Side-chain edits to an antibody Fv directed at a Chryseobacterium DnaA-domain protein

A helical surface that mixes acidic, basic and nonpolar side chains poses a chemical problem: a binder must cover the nonpolar groups while compensating the charged ones for the water they lose. The site considered here was such a surface, on the chromosomal replication initiator DnaA C-terminal domain-containing protein from Chryseobacterium. All structures and outcomes were computed from models of the binding interface, and none was measured.

Target sequence: MSDKSSVLKKVKKIVSTEVGITGAELVSQCRKQEFVYARMIFTCICNKRFGITQKEIAEYLKLKQPMISLYLSNTVKDLQHNERFRRKYNACYDRLNKLEEFHDKIEARNRILSK

Starting Fv: VH: QVQLVQSGAEVKKPGASVKVSCKASGYTLTHYNMVWVRQAPGQGLEWMGDLMPEFGIVFYSENFKGRVTMTRDTSTSTVYMELSSLRSEDTAVYYCARRGPALGELTHWGQGTLVTVSS VL: DIQMTQSPSSLSASVGDRVTITCQASQDIDKYLSWYQQKPGKAPKLLIYYADRLEDGVPSRFSGSGSGQDYTLTISSLQPEDFATYYCLQSYSTTSTFGQGTKLEIK

This is the structural model for those sequences.
Amino acid sequence: MSDKSSVLKKVKKIVSTEVGITGAELVSQCRKQEFVYARMIFTCICNKRFGITQKEIAEYLKLKQPMISLYLSNTVKDLQHNERFRRKYNACYDRLNKLEEFHDKIEARNRILSK
Amino acid sequence: QVQLVQSGAEVKKPGASVKVSCKASGYTLTHYNMVWVRQAPGQGLEWMGDLMPEFGIVFYSENFKGRVTMTRDTSTSTVYMELSSLRSEDTAVYYCARRGPALGELTHWGQGTLVTVSS
Amino acid sequence: DIQMTQSPSSLSASVGDRVTITCQASQDIDKYLSWYQQKPGKAPKLLIYYADRLEDGVPSRFSGSGSGQDYTLTISSLQPEDFATYYCLQSYSTTSTFGQGTKLEIK
């Protein structure tokens, strides 16, 4: 529970920052294009990168599960055809990759320094 | 440690196909985009295409449209580039390279695979 | 596709010289430009990314600058190990494009 909840919060913060909206706007029911794009990226990262189920994402976003499936399929289409969306998606992955690389460096240093 | 290890040199006849592999280690393949670049003898670098491994989405150079297929196998952390209808001018060293994140820089390169096309 | 025009195509210089190499894009690429060094028989090596950021482990004599369409790689004090061919790459569009390369010979 706490591991999935912390991942959801982390991904929400990263995606909302990179898209230029608030975390509250991301999890809202508002249909503005920027908010929908943010929920699509959030959904994709949580599901594909972190293995959070569509049901769990639907509960977090307070949406029905068919909407989550639609977000995943539309993400693939927009990655292929929408350069602006693709840049936002890649920026979110960049942020996640940089955080993971930083944590890996800290863990490697700690192993070297341990007695 | 990030490593990209490519398959060995190939000698092919005109009209044949070649499939070059690039095995990634030290990171999760689906987290970064992969690029194929070639270099003919004495010539510059030529971008061939980009692969987004999570979805298998590929963006090809128009110069190779219809002859290049880029694929991946996430279970073996391996990407592939297949070039068909080979011509002598396809003789080159073929590189895989991993993009950095959204900034697009090529941070890690494979060792290169020489493909020689001769009759 | 965005064209990258790199100049000069070749260059001779002495150890200790300041060397500049330029790339011009056919449109604004918003600093999505990187520089690579390639020695004979080797894969290229990243030097500079996002126009002016030095890759870890690259000597500080290498620097990059530019914005919009015009970008420059500078080697402030040329060393013998710097003889190589240098390439720029734009990564602004989905279809990346290399410059033609600059062969640097040291005399």

Binder residues carry the prefix VH or VL, and unprefixed residues belong to the target. Numbering is sequential along each chain. Each design was made from, and compared with, the best one so far, called the incumbent.

1. With VH A102G, the design was predicted to match the starting Fv, which remained the incumbent. The alanine, in CDR-H3, had rested against N90, whereas the glycine made a backbone hydrogen bond to D94. The two interactions may have been of similar value.

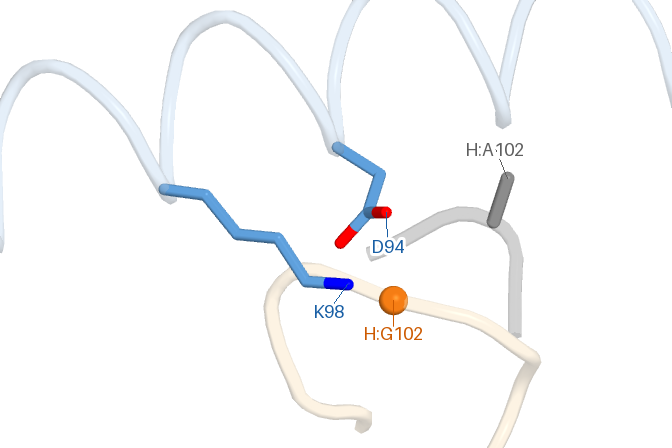
VH A102G near D94 and K98, with the old binder overlaid on the new pose, the old side chain gray, the new residue orange and target residues blue. The close-ups each come from a single predicted structure, whose polar contacts are dashed; the description keeps to bonds found in a majority of the models.

2. With VH H31Y + P53V + F59W in place, the Fv was predicted to bind far better and became the incumbent. In CDR-H1, VH Y31 gave up the histidine's hydrogen bond to R49 but spread across R49, Y93 and N97, keeping the backbone bond to N97. In CDR-H2, VH V53 made no stable contact, and VH W59 retained R86 but not Q80. Broader aromatic packing at VH 31 may have outweighed losses elsewhere, including the VL T94 hydrogen bond to R86, although no edit was tested alone.

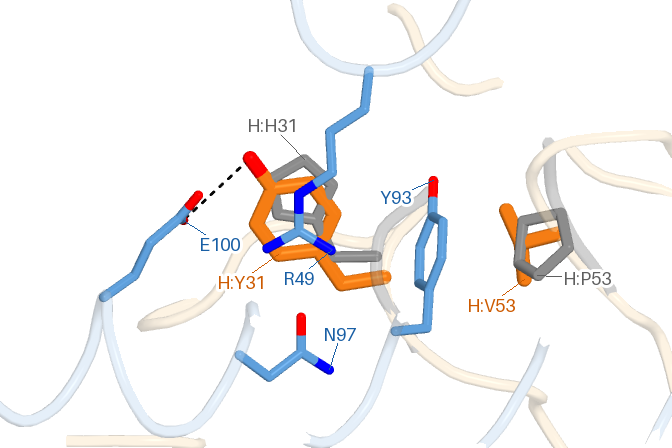
VH H31Y + P53V, shown with R49, Y93, N97 and E100.

3. Under VH W59P + P101T + A102D, modelled binding was far worse, and the edits were dropped. VH P59 lost the contact with R86. VH T101 touched only D94, where proline had also reached N90 and Y93. VH D102 met N90 and A91 but placed its carboxylate near that of D94. Lost packing and charge repulsion probably both contributed.

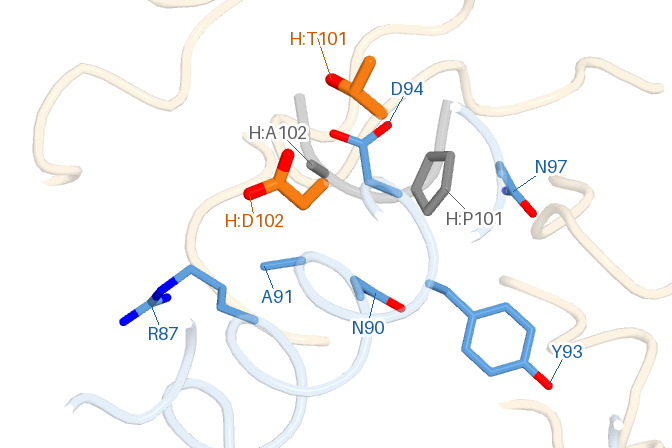
VH P101T + A102D, shown with R87, N90, A91, Y93, D94 and N97.

4. After VH Y31F + P101G and VL Y92Q, predicted affinity stood below that of the incumbent. VH F31 kept the backbone bond to N97 but no longer packed against it, and VH G101 only grazed D94. In CDR-L3, VL Q92 exchanged packing on R87 for a further hydrogen bond. New hydrogen bonds here and elsewhere apparently did not repay the lost packing, or perhaps the added flexibility of glycine.

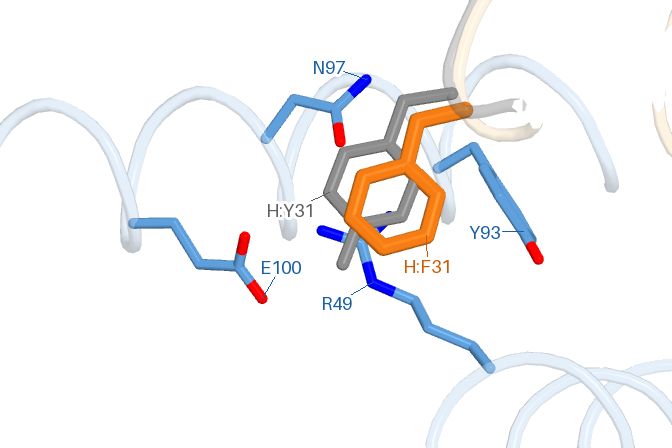
VH Y31F, shown with R49, Y93, N97 and E100.

5. When VH A102V and VL Y32V + Y92R were introduced, the incumbent remained the better predicted binder. VH V102 added contact with A91, but VL V32, in CDR-L1, lost the tyrosine's contact with R87. VL R92 kept the backbone bond to R87 while bringing a positive charge close to it. Replacing that arginine's aromatic neighbours in this way was a plausible cause.

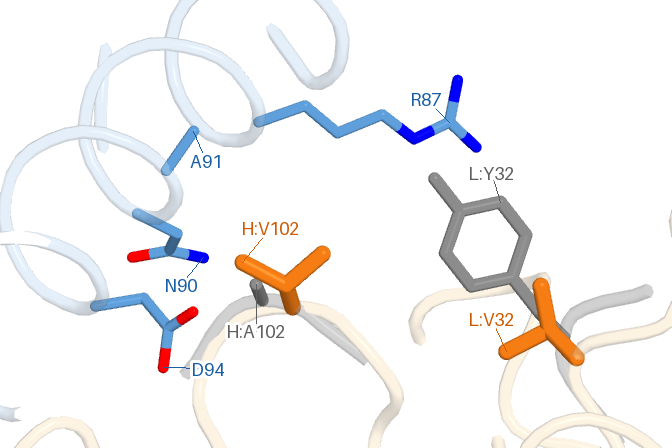
VH A102V and VL Y32V, shown with R87, N90, A91 and D94.

6. Carrying VH G100Y, the Fv was expected to bind better and became the incumbent. The CDR-H3 glycine had made no lasting contact. The tyrosine lay against D94, K98 and E101 and hydrogen-bonded to E101, while VH A102 gained a backbone bond to D94. This single edit suggested that a neutral ring with a polar tip suited the mixed charges there.

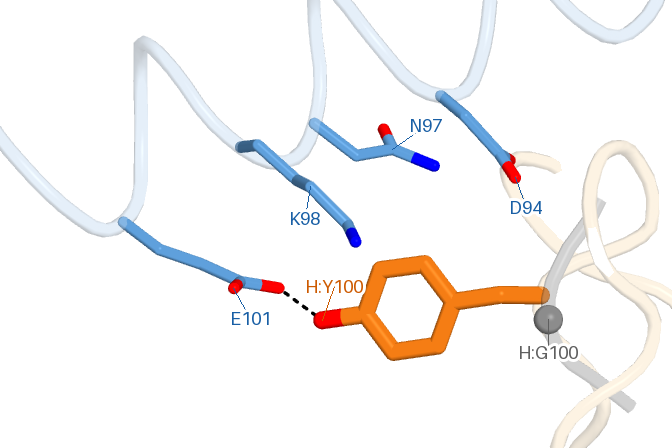
VH G100Y, shown with D94, N97, K98 and E101.

7. Under VH L29F + E54M + V58T, computed binding was essentially unaffected, and the incumbent was kept. VH M54 settled against K48, which the glutamate had only brushed, but this brought no evident net gain. VH positions 29 and 58 had no steady contact with the target before or after.

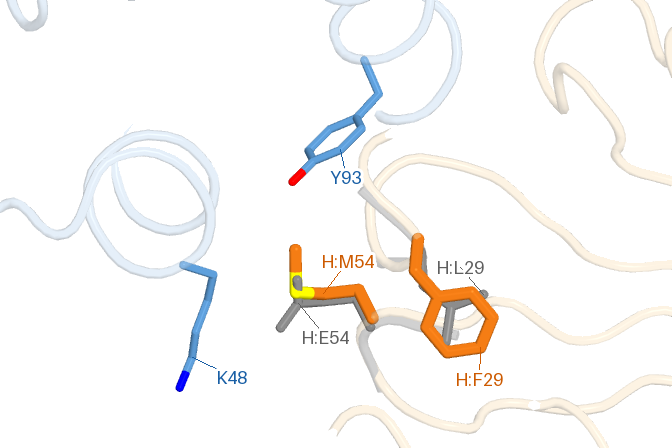
VH L29F + E54M, shown with K48 and Y93.

8. Following VH F55V + Y100V and VL Y32L, modelled affinity fell below the incumbent's. VH F55, in CDR-H2, had covered a largely nonpolar patch formed by C44, K48, V76 and L79, of which valine reached only L79. VH V100 lost K98 and E101 and scarcely met D94, while VL 32 remained marginal to R87. Valine was probably too short to replace the VH rings, though the effects were not separated.

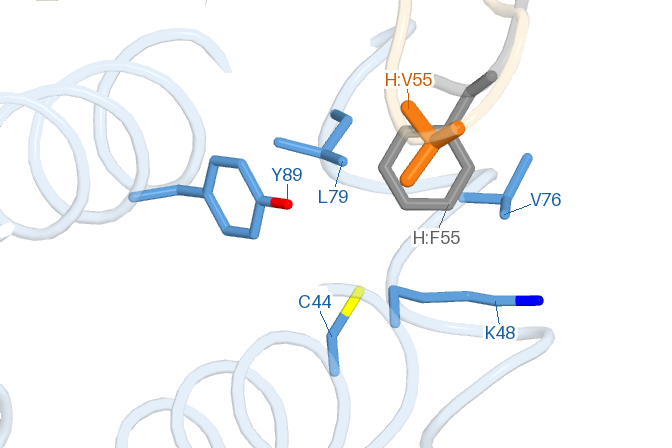
VH F55V, shown with C44, K48, V76, L79 and Y89.

9. Once VH Y31H + V53P + Y100P were applied, the prediction favored the incumbent. VH H31 hydrogen-bonded to R49 and E100 but lost Y93, and VH 53 again stayed off the target. VH P100 kept only a glancing contact with D94. Losing the tyrosine's interactions at VH 100 was a likely cost, in line with design 6.

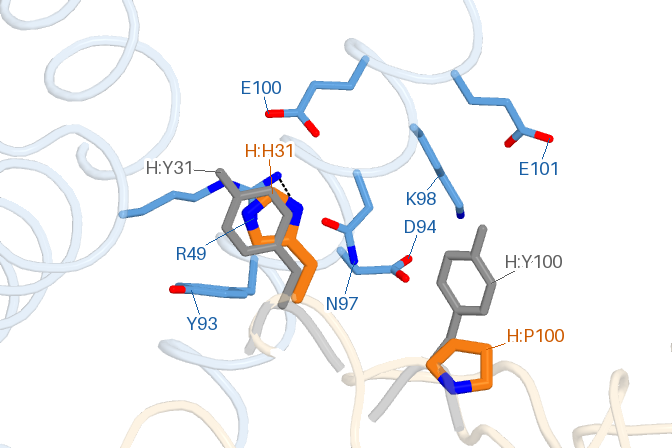
VH Y31H + Y100P, shown with R49, Y93, D94, K98, E100 and E101.

10. With VH Y32R + L103Q and VL Y92D in place, the Fv was predicted to bind about as well, and the incumbent stayed. VH R32 preserved packing on N97 and replaced the tyrosine's hydrogen bond to E101 with a salt bridge. VH R98 also paired with E101. VH 103 remained peripheral, while VL D92 lost both the packing and the backbone bond at R87. Gains and losses may have cancelled.

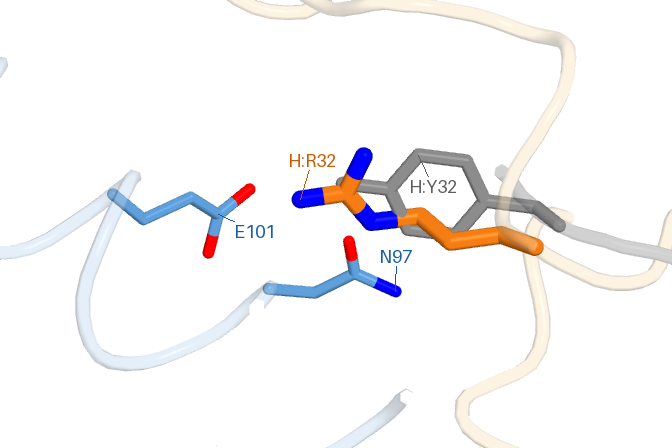
VH Y32R, shown with N97 and E101.

11. Under VH Y32I + F55L + Y100R, predicted binding was far worse than the incumbent's. VH I32 lost N97 and the hydrogen bond to E101. VH L55 held C44 and K48 but not V76 or L79. VH R100 lay against D94 without forming a salt bridge and no longer engaged K98 or E101. Each replacement covered less of the target than the ring it displaced, which probably explained the large decline.

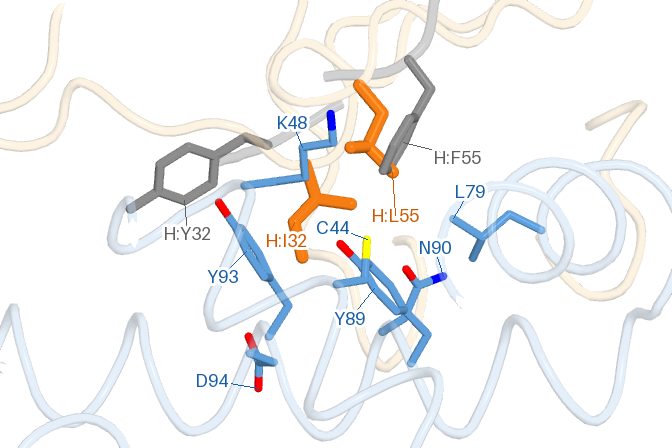
VH Y32I + F55L, shown with C44, K48, L79, Y89 and Y93.

12. After VH E54M + R99A and VL D30S, computed affinity stood above that of the incumbent, which this design replaced. VH M54 packed against K48, while neither VH 99 nor VL 30 made a stable contact before or after. Elsewhere, VH Y31 gained a hydrogen bond to the R49 backbone, VH R98 a salt bridge with E101, and VH Y100 contact with N97. Because VH E54M had also appeared in the neutral design 7, the other edits may have helped indirectly, but the contacts did not show how.

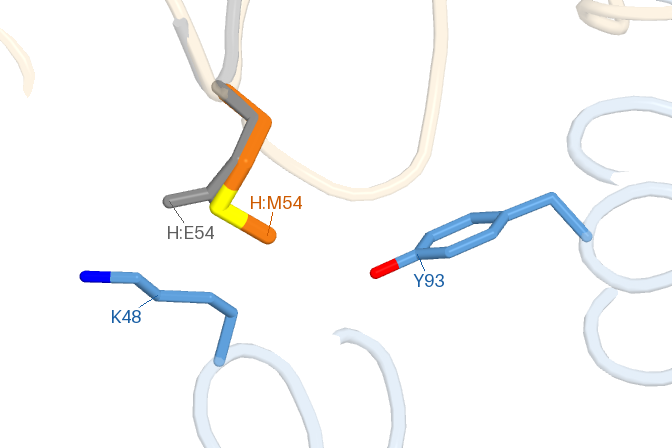
VH E54M, shown with K48 and Y93.

13. When VH Y31E + Y32L + L103H were made, the incumbent was by far the better predicted binder. VH E31 formed a salt bridge with R49, but lost Y93 and the bond to the R49 backbone, and sat near the like-charged E100. VH L32 lost the hydrogen bond to E101, and VH H103 the backbone bond to D94. The new ion pair seemed unable to offset these costs.

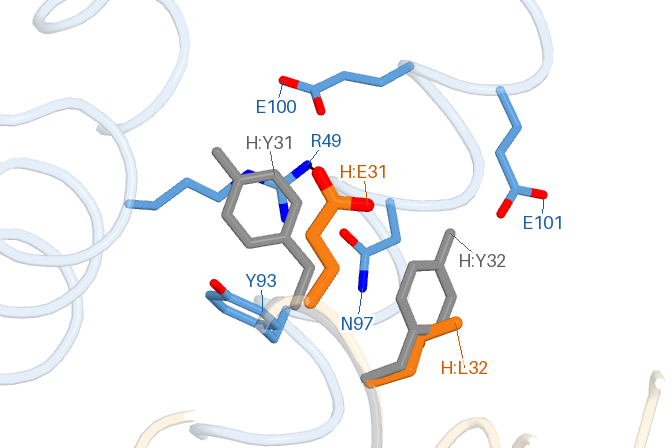
VH Y31E + Y32L, shown with R49, Y93, N97, E100 and E101.

14. Bearing VH A102S and VL D56A + Y92F, the Fv was expected to bind about the same, and the edits were not carried forward. VH S102 and VL F92 reproduced their predecessors' contacts, suggesting that the VL Y92 hydroxyl was dispensable. VL A56, in CDR-L2, gave up a salt bridge with K105 at no apparent net cost.

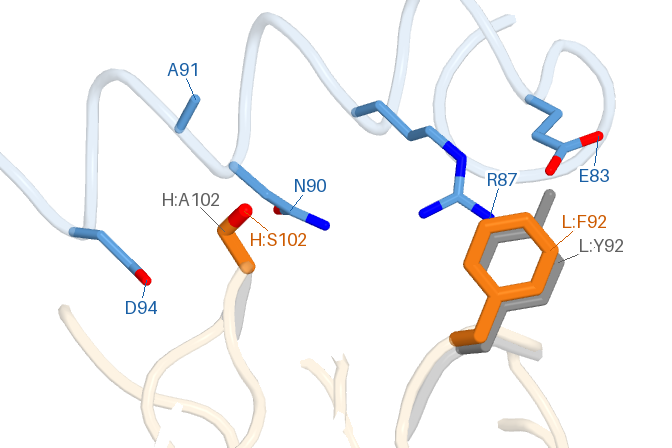
VH A102S and VL Y92F, shown with E83, R87, N90, A91 and D94.

15. Under VH P101D, modelled binding was worse, and the incumbent was retained. The proline had packed against N90 and bonded to it through the backbone, whereas the aspartate made a backbone bond to D94. VH Y31 also lost Y93 and its bond to the R49 backbone, and VH Y100 lost N97. The proline may therefore have helped to position the surrounding interface.

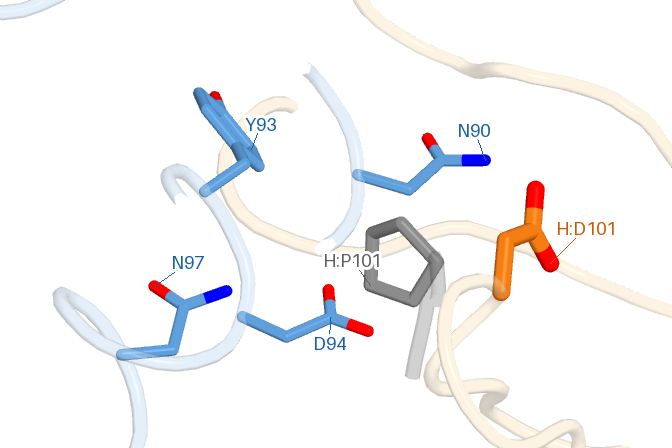
VH P101D, shown with N90, Y93, D94 and N97.

Design 12 was the best overall, with a confidently modelled interface and far better predicted binding than the starting Fv. It carried VH H31Y + P53V + E54M + F59W + R99A + G100Y and VL D30S.

Final Fv: VH: QVQLVQSGAEVKKPGASVKVSCKASGYTLTYYNMVWVRQAPGQGLEWMGDLMVMFGIVWYSENFKGRVTMTRDTSTSTVYMELSSLRSEDTAVYYCARAYPALGELTHWGQGTLVTVSS VL: DIQMTQSPSSLSASVGDRVTITCQASQDISKYLSWYQQKPGKAPKLLIYYADRLEDGVPSRFSGSGSGQDYTLTISSLQPEDFATYYCLQSYSTTSTFGQGTKLEIK

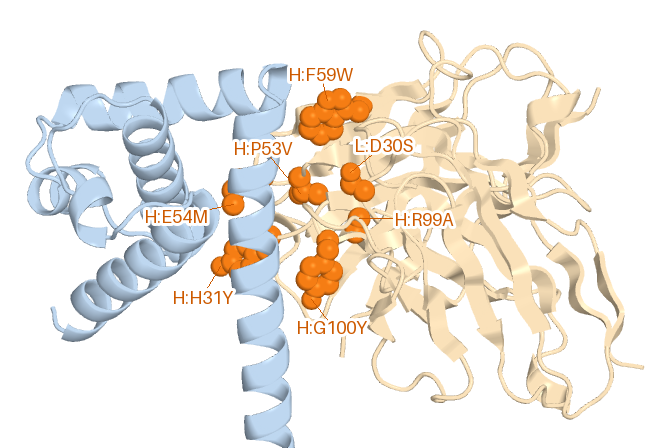
The final complex, with the target pale blue, the binder pale orange and side chains that differ from the start as orange spheres.

The predictions favored an interface carried mainly by VH aromatic residues. These were tyrosine at VH 31 across R49 and Y93, phenylalanine at VH 55 on the patch around V76 and L79, and tyrosine at VH 100 reaching E101, supported by tryptophan at VH 59 against R86. They also favored a hydrogen-bond donor for E101 at VH 32 (tyrosine or arginine), proline at VH 101, and a small residue at VH 102. Tyrosine or phenylalanine at VL 92 preserved packing on R87. The preferences at VH 100 and 101 had support from single edits, whereas most others were inferred from combinations.

The predictions disfavored designs that replaced the central rings with smaller aliphatic side chains or set like charges together, as with an acid at VH 31 near E100, an acid at VH 102 near D94, or arginine at VL 92 near R87. Despite the site's many charges, they generally favored broad packing with well-placed hydrogen bonds over added charge.